Tuning a nanobody against a DEK-C domain

The surface this nanobody covers on the DEK-C domain-containing protein from Sapindales is mostly helical, with glutamates and lysines scattered among hydrophobic side chains and a short loop to one side. Every structure here is predicted, and every verdict on binding is computed from the modelled interface rather than measured.

The target sequence is: MEVEIDKKTKREIKKTVKKILKGCSLNTMTEKSVREKASAELDLDIDLNDASYKAIVSECVEEFLVKAKAESEEKRAQLQRPTTT

The starting nanobody is: EVQLVESGGGLVQAGGSLRLSCAASGFTNNRPLIYWYRQAPGKEREWVAAISYTSVTVYADSVKGRFTISRDNSKNTVYLQMNSLKPEDTAVYYCNVDEVYDINDLRSYWGQGTQVTVSS

The predicted pose of the binder on its target:
Amino acid sequence: MEVEIDKKTKREIKKTVKKILKGCSLNTMTEKSVREKASAELDLDIDLNDASYKAIVSECVEEFLVKAKAESEEKRAQLQRPTTT
Amino acid sequence: EVQLVESGGGLVQAGGSLRLSCAASGFTNNRPLIYWYRQAPGKEREWVAAISYTSVTVYADSVKGRFTISRDNSKNTVYLQMNSLKPEDTAVYYCNVDEVYDINDLRSYWGQGTQVTVSS
Repeated sequence: MEVEIDKKTKREIKKTVKKILKGCSLNTMTEKSVREKASAELDLDIDLNDASYKAIVSECVEEFLVKAKAESEEKRAQLQRPTTT
Repeated sequence: EVQLVESGGGLVQAGGSLRLSCAASGFTNNRPLIYWYRQAPGKEREWVAAISYTSVTVYADSVKGRFTISRDNSKNTVYLQMNSLKPEDTAVYYCNVDEVYDINDLRSYWGQGTQVTVSS
């Protein structure tokens, strides 16, 4: 059965997932491996395929990917700024 | 097949507003990361804004406070509300999608663009 994840645990999961994503090369990571690492680190008693847990981790991953690309694009735009000559 | 169709471009006076739409279809999963880019004449294509499936938004510094990206999940449509438009916002605006299969597997798609012209 699905178990609603409380707000405090949800916050800890998000914090841990962000740490994992920052510490690894993204081209070697999967969402499943992130769920495994976060569950082990927090000693979670939650099924790795629990829909609520998967949703929390997926949200963190998407936020991280969007922000990482945005940061990269801003840096590239700054390097290419002088176009008037 | 993934298809992206932009609309809503046009001619507007400086200080005015436009709302762009990107209608997206043909995804094999429901996790698109959606971006707006623009390309002005003689310049490199430049990122403008992004929105995730879960509605996390990010903006380029040049448009913060003036542009708002949003999405309607029921319509697979993303919007770019552009307010306080300036002549330097004149460009072809493109919708871009990264379809997320996994963290290590992103596939990118582009629309054909819609022209925005801001007259002073």

Residues are numbered sequentially along each chain, without an antibody numbering scheme. All changes are in the binder, and each variant is built on and compared with the template, the best design so far.

The first variant changes R to H at position 31 in CDR1 and Y to K at position 53 in CDR2, and is predicted to bind worse. R31 forms salt bridges with target E31 and E62, whereas the shorter, mostly neutral histidine only grazes E62. Position 53 brushes target E62 either way, so the lost bridges are the likelier cause.

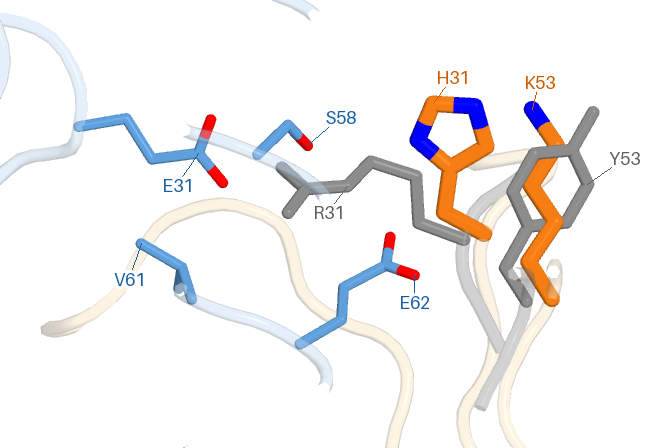
R to H at position 31 and Y to K at position 53, with old side chains gray, new ones orange, and target E31, S58, V61 and E62 blue. In every panel, a dashed line is a polar contact in that particular model; the text goes by what most predictions agree on, which may be fewer bonds.

Changing R to E at position 31 and V to I at position 58 in CDR2 is predicted to be very damaging. In the template, V58 rests on target V66 and A70, but the variant has no reliable placement to compare. Repulsion is a plausible explanation, since an acid replaces the arginine that paired with target glutamates.

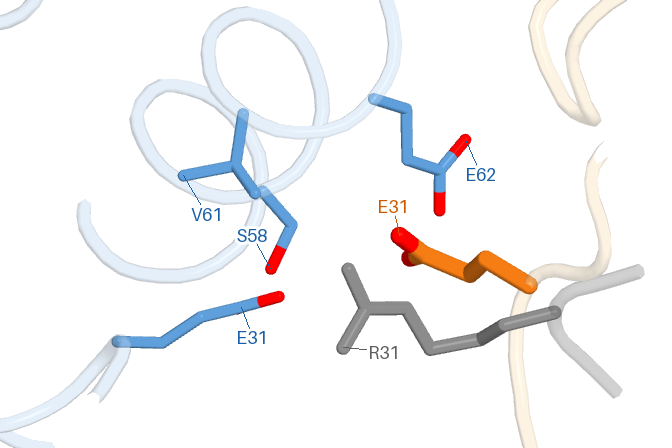
R to E at position 31, overlaid on the template's pose near target E31, S58, V61 and E62.

With Y to D at position 35 in CDR1 and S to A at position 52 in CDR2, the nanobody is expected to be a weaker binder. D35 keeps tyrosine's contact with target K69 and adds a salt bridge, while A52 settles against target V66. Framework W47, however, loses its packing with target E74. The new charge pair may not repay the loss of an aromatic ring.

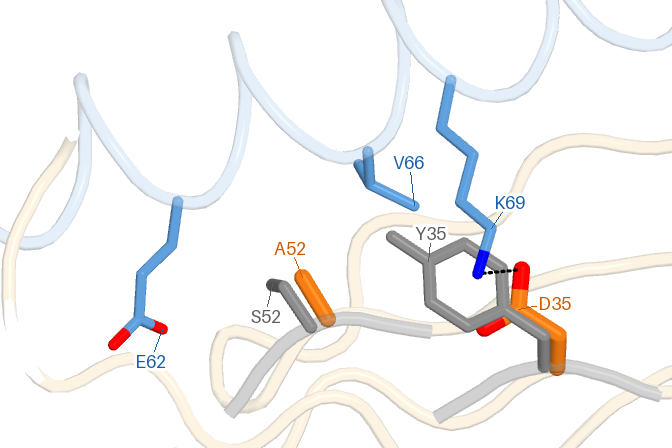
Y to D at position 35 and S to A at position 52, with target E62, V66 and K69.

Two CDR2 changes, Y to E at position 53 and Y to F at position 59, are predicted to be harmless but bring no gain. Position 53 still skims target E62, and position 59 gives up only a marginal contact with target E74. Both seem peripheral, and the template stays.

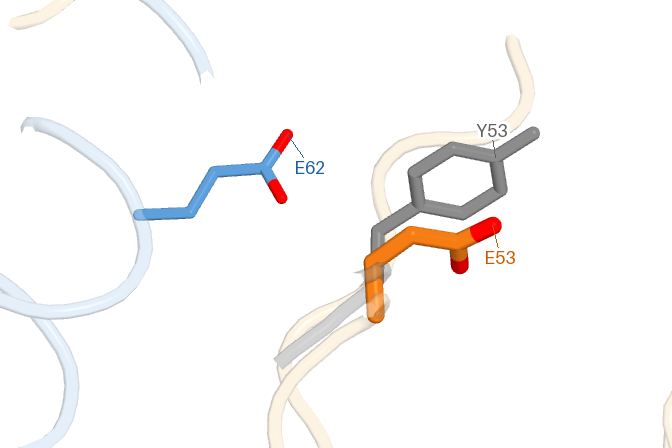
Y to E at position 53, beside target E62.

Pairing Y to R at position 35 with I to M at position 103 in CDR3 is predicted to diminish binding sharply. The template's I103 nestles among target L26, M29, T30, E31 and V61. The variant's pose is uncertain, but flexible methionine may fit that niche poorly, and arginine would bring positive charge toward target K69.

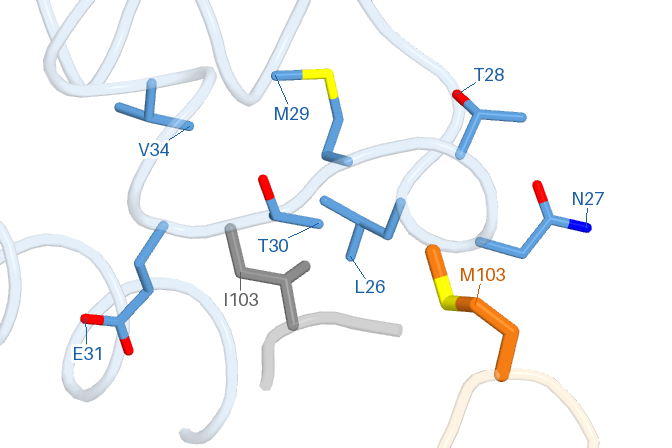
I to M at position 103, overlaid on the template's pose among target L26, N27, T28, M29, T30, E31 and V34.

In CDR2, T to G at position 54 and V to T at position 56 are predicted to boost binding, and both enter the template. Glycine drops a faint contact with target E59, while T56 lies against target E63 as valine did. Binder S52 gains packing with target V66, though framework E44 loses it with target Q80. Glycine may relax the loop, or polar threonine may better suit its acidic neighbour.

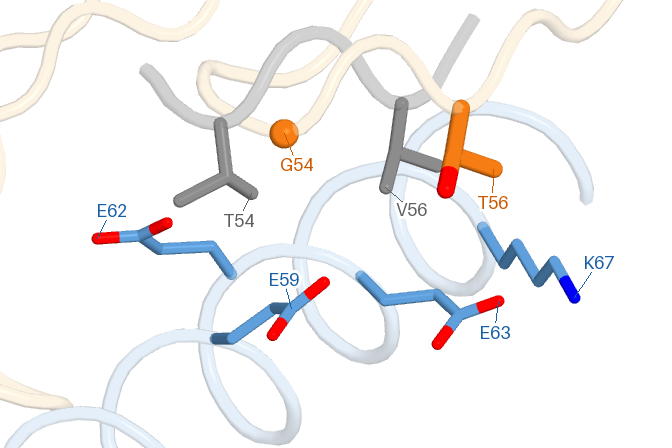
T to G at position 54 and V to T at position 56, with target E59, E62, E63 and K67.

A variant carrying I to W at position 51 in CDR2 and D to M at position 98 in CDR3 is predicted to bind worse. Position 51 hardly reaches target V66 in either form. Methionine gives up the salt bridge to target K69, which also loses its hydrogen bond from binder N96. Stripping these partners from the lysine probably outweighs new contacts between binder N104 and target M29.

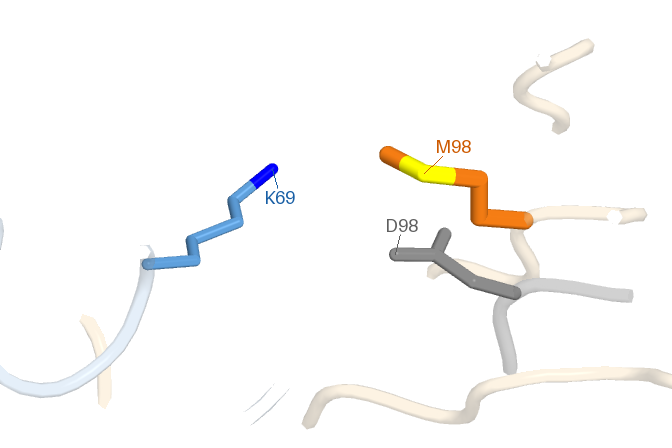
D to M at position 98, beside target K69.

Changing A to V at position 50 in CDR2 and I to Y at position 103 is predicted to be severely harmful. No dependable pose emerges. Tyrosine may be too large for the isoleucine's niche, although valine could also crowd target V66, which A50 just reaches.

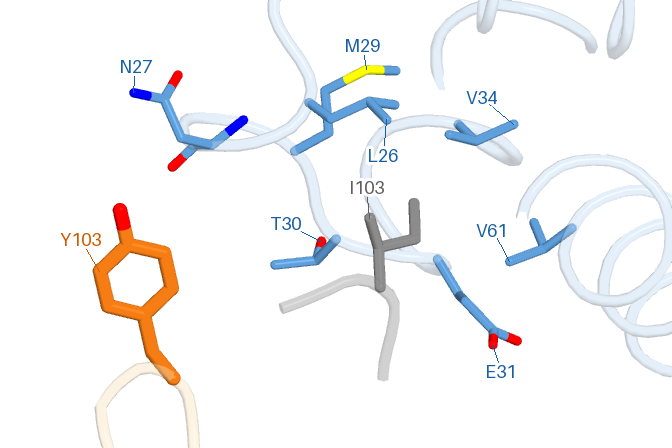
I to Y at position 103, overlaid on the template's pose among target L26, N27, M29, T30, E31, V34 and V61.

Together, I to T at position 34 in CDR1 and V to I at position 100 in CDR3 are predicted to be advantageous, and both are carried forward. Position 34 has no lasting target contact before or after. V100 lies against target L65, and the larger isoleucine reaches target E62 as well, which plausibly tightens the fit. Binder S52 also gains packing with target E62, and binder N104 a backbone hydrogen bond with target M29.

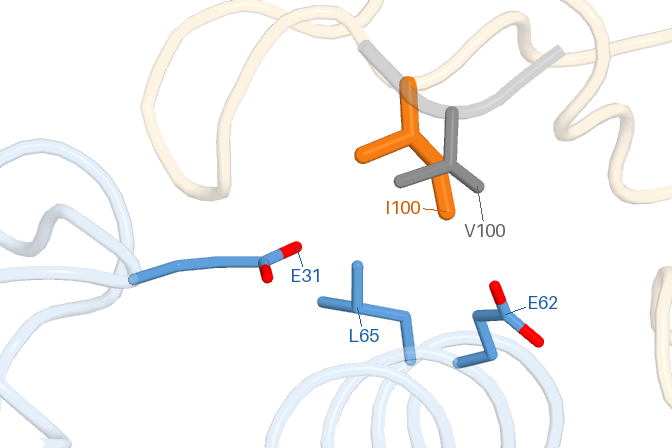
V to I at position 100, with target E31, E62 and L65.

The CDR1 changes L to F at position 33 and Y to T at position 35 are expected to give a much weaker binder. L33 sits against target E62 and L65, while phenylalanine shifts to L65, V66 and K69. T35 hydrogen-bonds to target K69 but lacks tyrosine's contact with V66. Binder S52, D61 and L106 lose contacts too, suggesting that the redistributed bulk unsettles the wider interface.

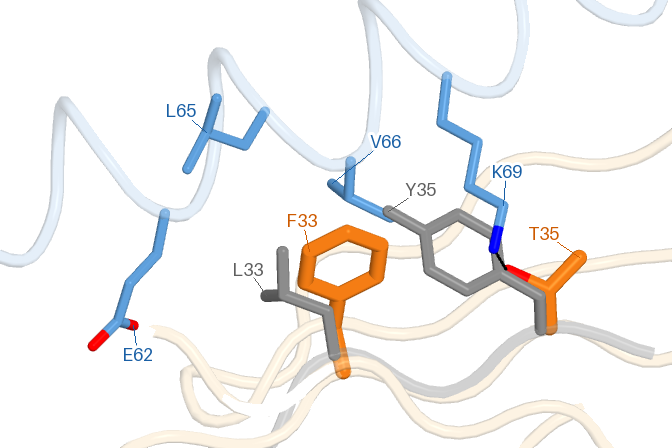
L to F at position 33 and Y to T at position 35, with target E62, L65, V66 and K69.

In CDR3, N to T at position 104 and L to K at position 106 are predicted to be tolerated, leaving the template unchanged. Threonine loses asparagine's hydrogen bonds to target M29, and lysine trades packing on target L65 for a place near the like-charged K69. New packing by binder L33, V58 and D102 may compensate.

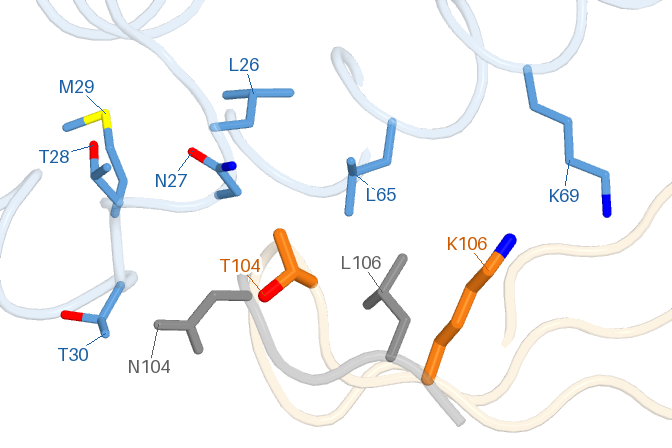
N to T at position 104 and L to K at position 106, with target L26, N27, M29, L65 and K69.

With T to Y at position 56 and D to Q at position 102 in CDR3, the nanobody is predicted to bind about as well, and neither change is kept. Tyrosine extends from target E63 to V66. Glutamine stays against target T30 and removes a like-charge pairing with target E31, but loses the hydrogen bond to that residue's backbone. Gains and losses appear to cancel.

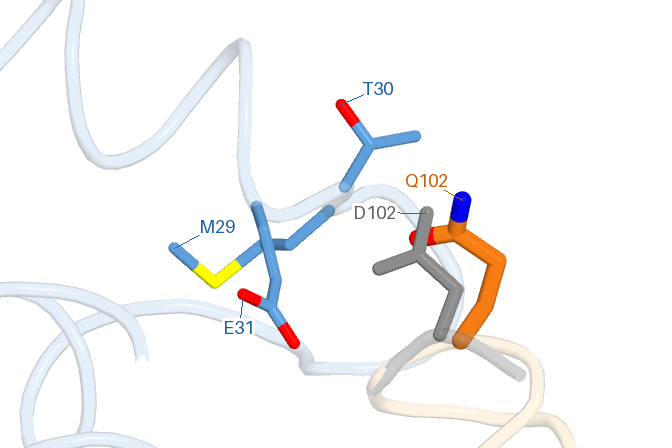
D to Q at position 102, with target M29, T30 and E31.

Combining R to H at position 31 with Y to D at position 35 is predicted to diminish binding greatly. The variant cannot be placed with confidence, but it removes both the arginine bridging target E31 and E62 and the ring covering target V66 and K69. Each change has already appeared in a variant predicted to be weaker, so their costs may add.

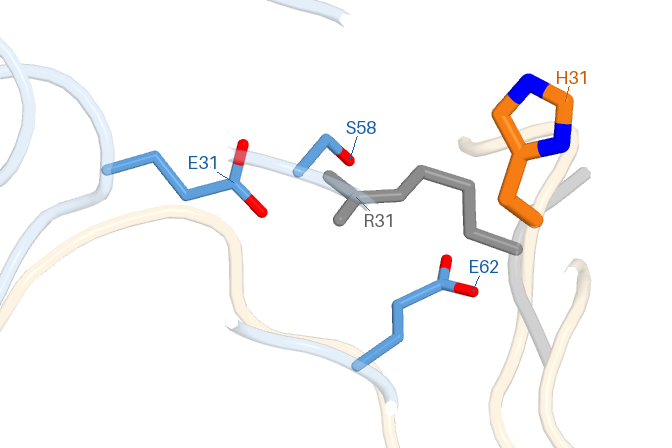
R to H at position 31, with target E31, S58 and E62.

The CDR1 changes P to L at position 32 and L to N at position 33 are predicted to be helpful, and both join the template. Neither residue at position 32 holds a target contact. N33 replaces leucine's packing on target E62 and L65 with a hydrogen bond to the backbone of E62. The benefit could come from that bond, from freeing the loop of proline, or from both.

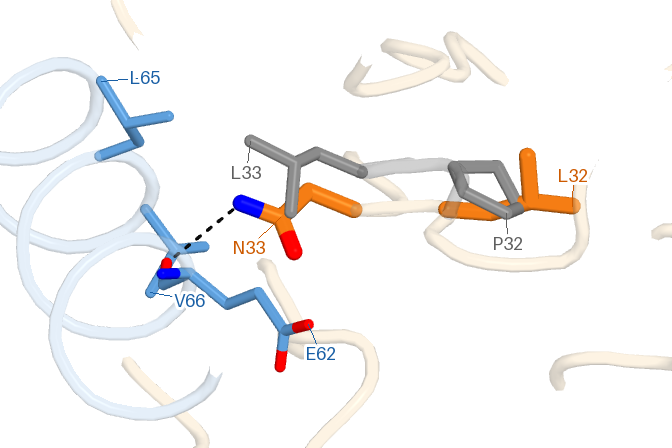
P to L at position 32 and L to N at position 33, with target E62, L65 and V66.

A variant with N to P at position 33 and T to D at position 56 is predicted to bind far worse. Its pose is unresolved, so only chemistry offers clues. Proline cannot donate asparagine's hydrogen bond, and aspartate would put negative charge beside target E63, where valine, threonine and tyrosine are all accommodated.

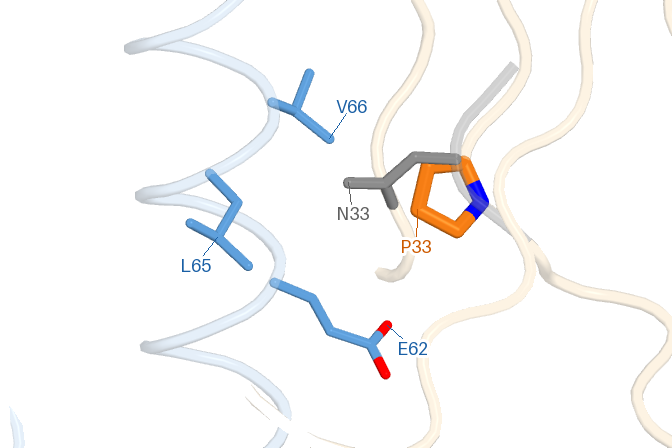
N to P at position 33, with target E62, L65 and V66.

In CDR3, D to P at position 98 and L to R at position 106 are predicted to be highly damaging. Where L106 only grazes target L65, arginine makes a salt bridge with target E62. Proline, however, abandons the bridge to target K69, and binder R31 and N33 lose their hydrogen bonds to the target backbone. Since lysine at 106 is tolerated, losing D98 is the stronger suspect, though arginine may also disturb the contacts around target E62.

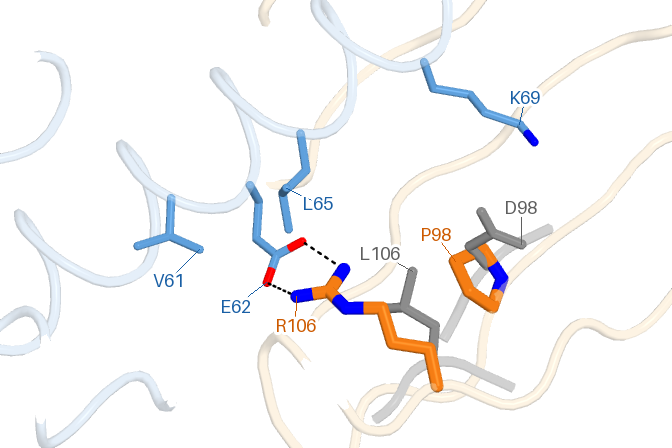
D to P at position 98 and L to R at position 106, with target V61, E62, L65 and K69.

Changing R to N at position 31 and I to K at position 103 is expected to make a far weaker binder. There is no trustworthy pose to inspect. Asparagine cannot form arginine's salt bridges, and lysine would carry a charge into a largely hydrophobic niche, so either could be responsible.

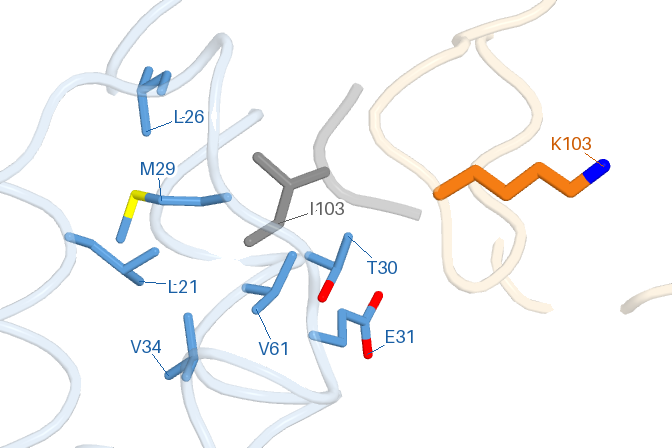
I to K at position 103, overlaid on the template's pose among target L21, L26, M29, T30, E31, V34 and V61.

Together, S to L at position 52 and D to T at position 102 are predicted to be very harmful. The variant's placement is unreliable. Small S52 fits against target E62 and V66, where leucine may lack room. Glutamine at 102 is tolerated, so that charge seems dispensable, but branched threonine might sit badly against target T30 and E31.

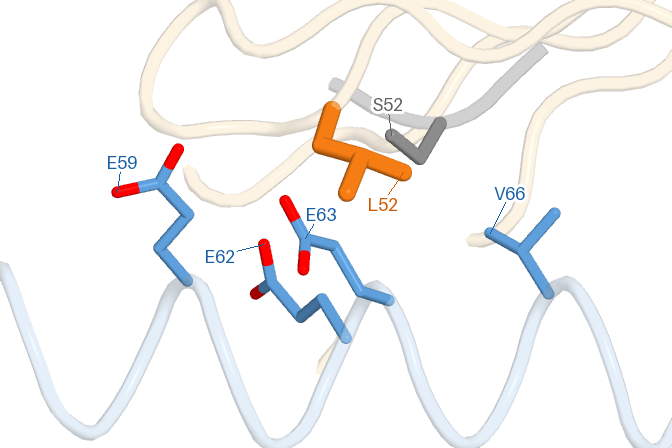
S to L at position 52, with target E59, E62, E63 and V66.

The best design overall carries L32, N33, T34, G54, T56 and I100. It has a confidently modelled interface and is predicted to bind far better than the starting nanobody.

Its sequence is: EVQLVESGGGLVQAGGSLRLSCAASGFTNNRLNTYWYRQAPGKEREWVAAISYGSTTVYADSVKGRFTISRDNSKNTVYLQMNSLKPEDTAVYYCNVDEIYDINDLRSYWGQGTQVTVSS

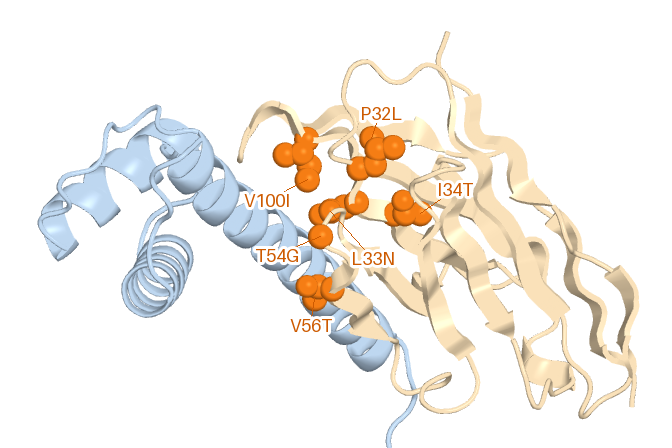
The final complex, with the target pale blue, the binder pale orange and side chains that differ from the start as orange spheres.

For this target, the predictions favor a binder with arginine at 31 to pair with target E31 and E62, an aromatic tyrosine at 35 over target V66 and K69, aspartate at 98 to bridge to that lysine, and isoleucine at 103 in the niche by target L26, M29 and V61. Framework Y37 and W47, never varied, extend the interface over target A70, E73 and E74. Around these, the predictions favor a small residue at 52, a neutral one at 56, isoleucine at 100 and a hydrogen-bonding asparagine at 33, with some freedom at 53, 59 and 104. Because the changes come in pairs, each single-position preference is an inference.

The predictions argue against removing the charges at 31 or 98, replacing the ring at 35, putting long, bulky or charged side chains at 103, enlarging 52, placing an acid at 56, or introducing proline at 33 or 98. They also give little reason to chase a new salt bridge at the expense of established contacts.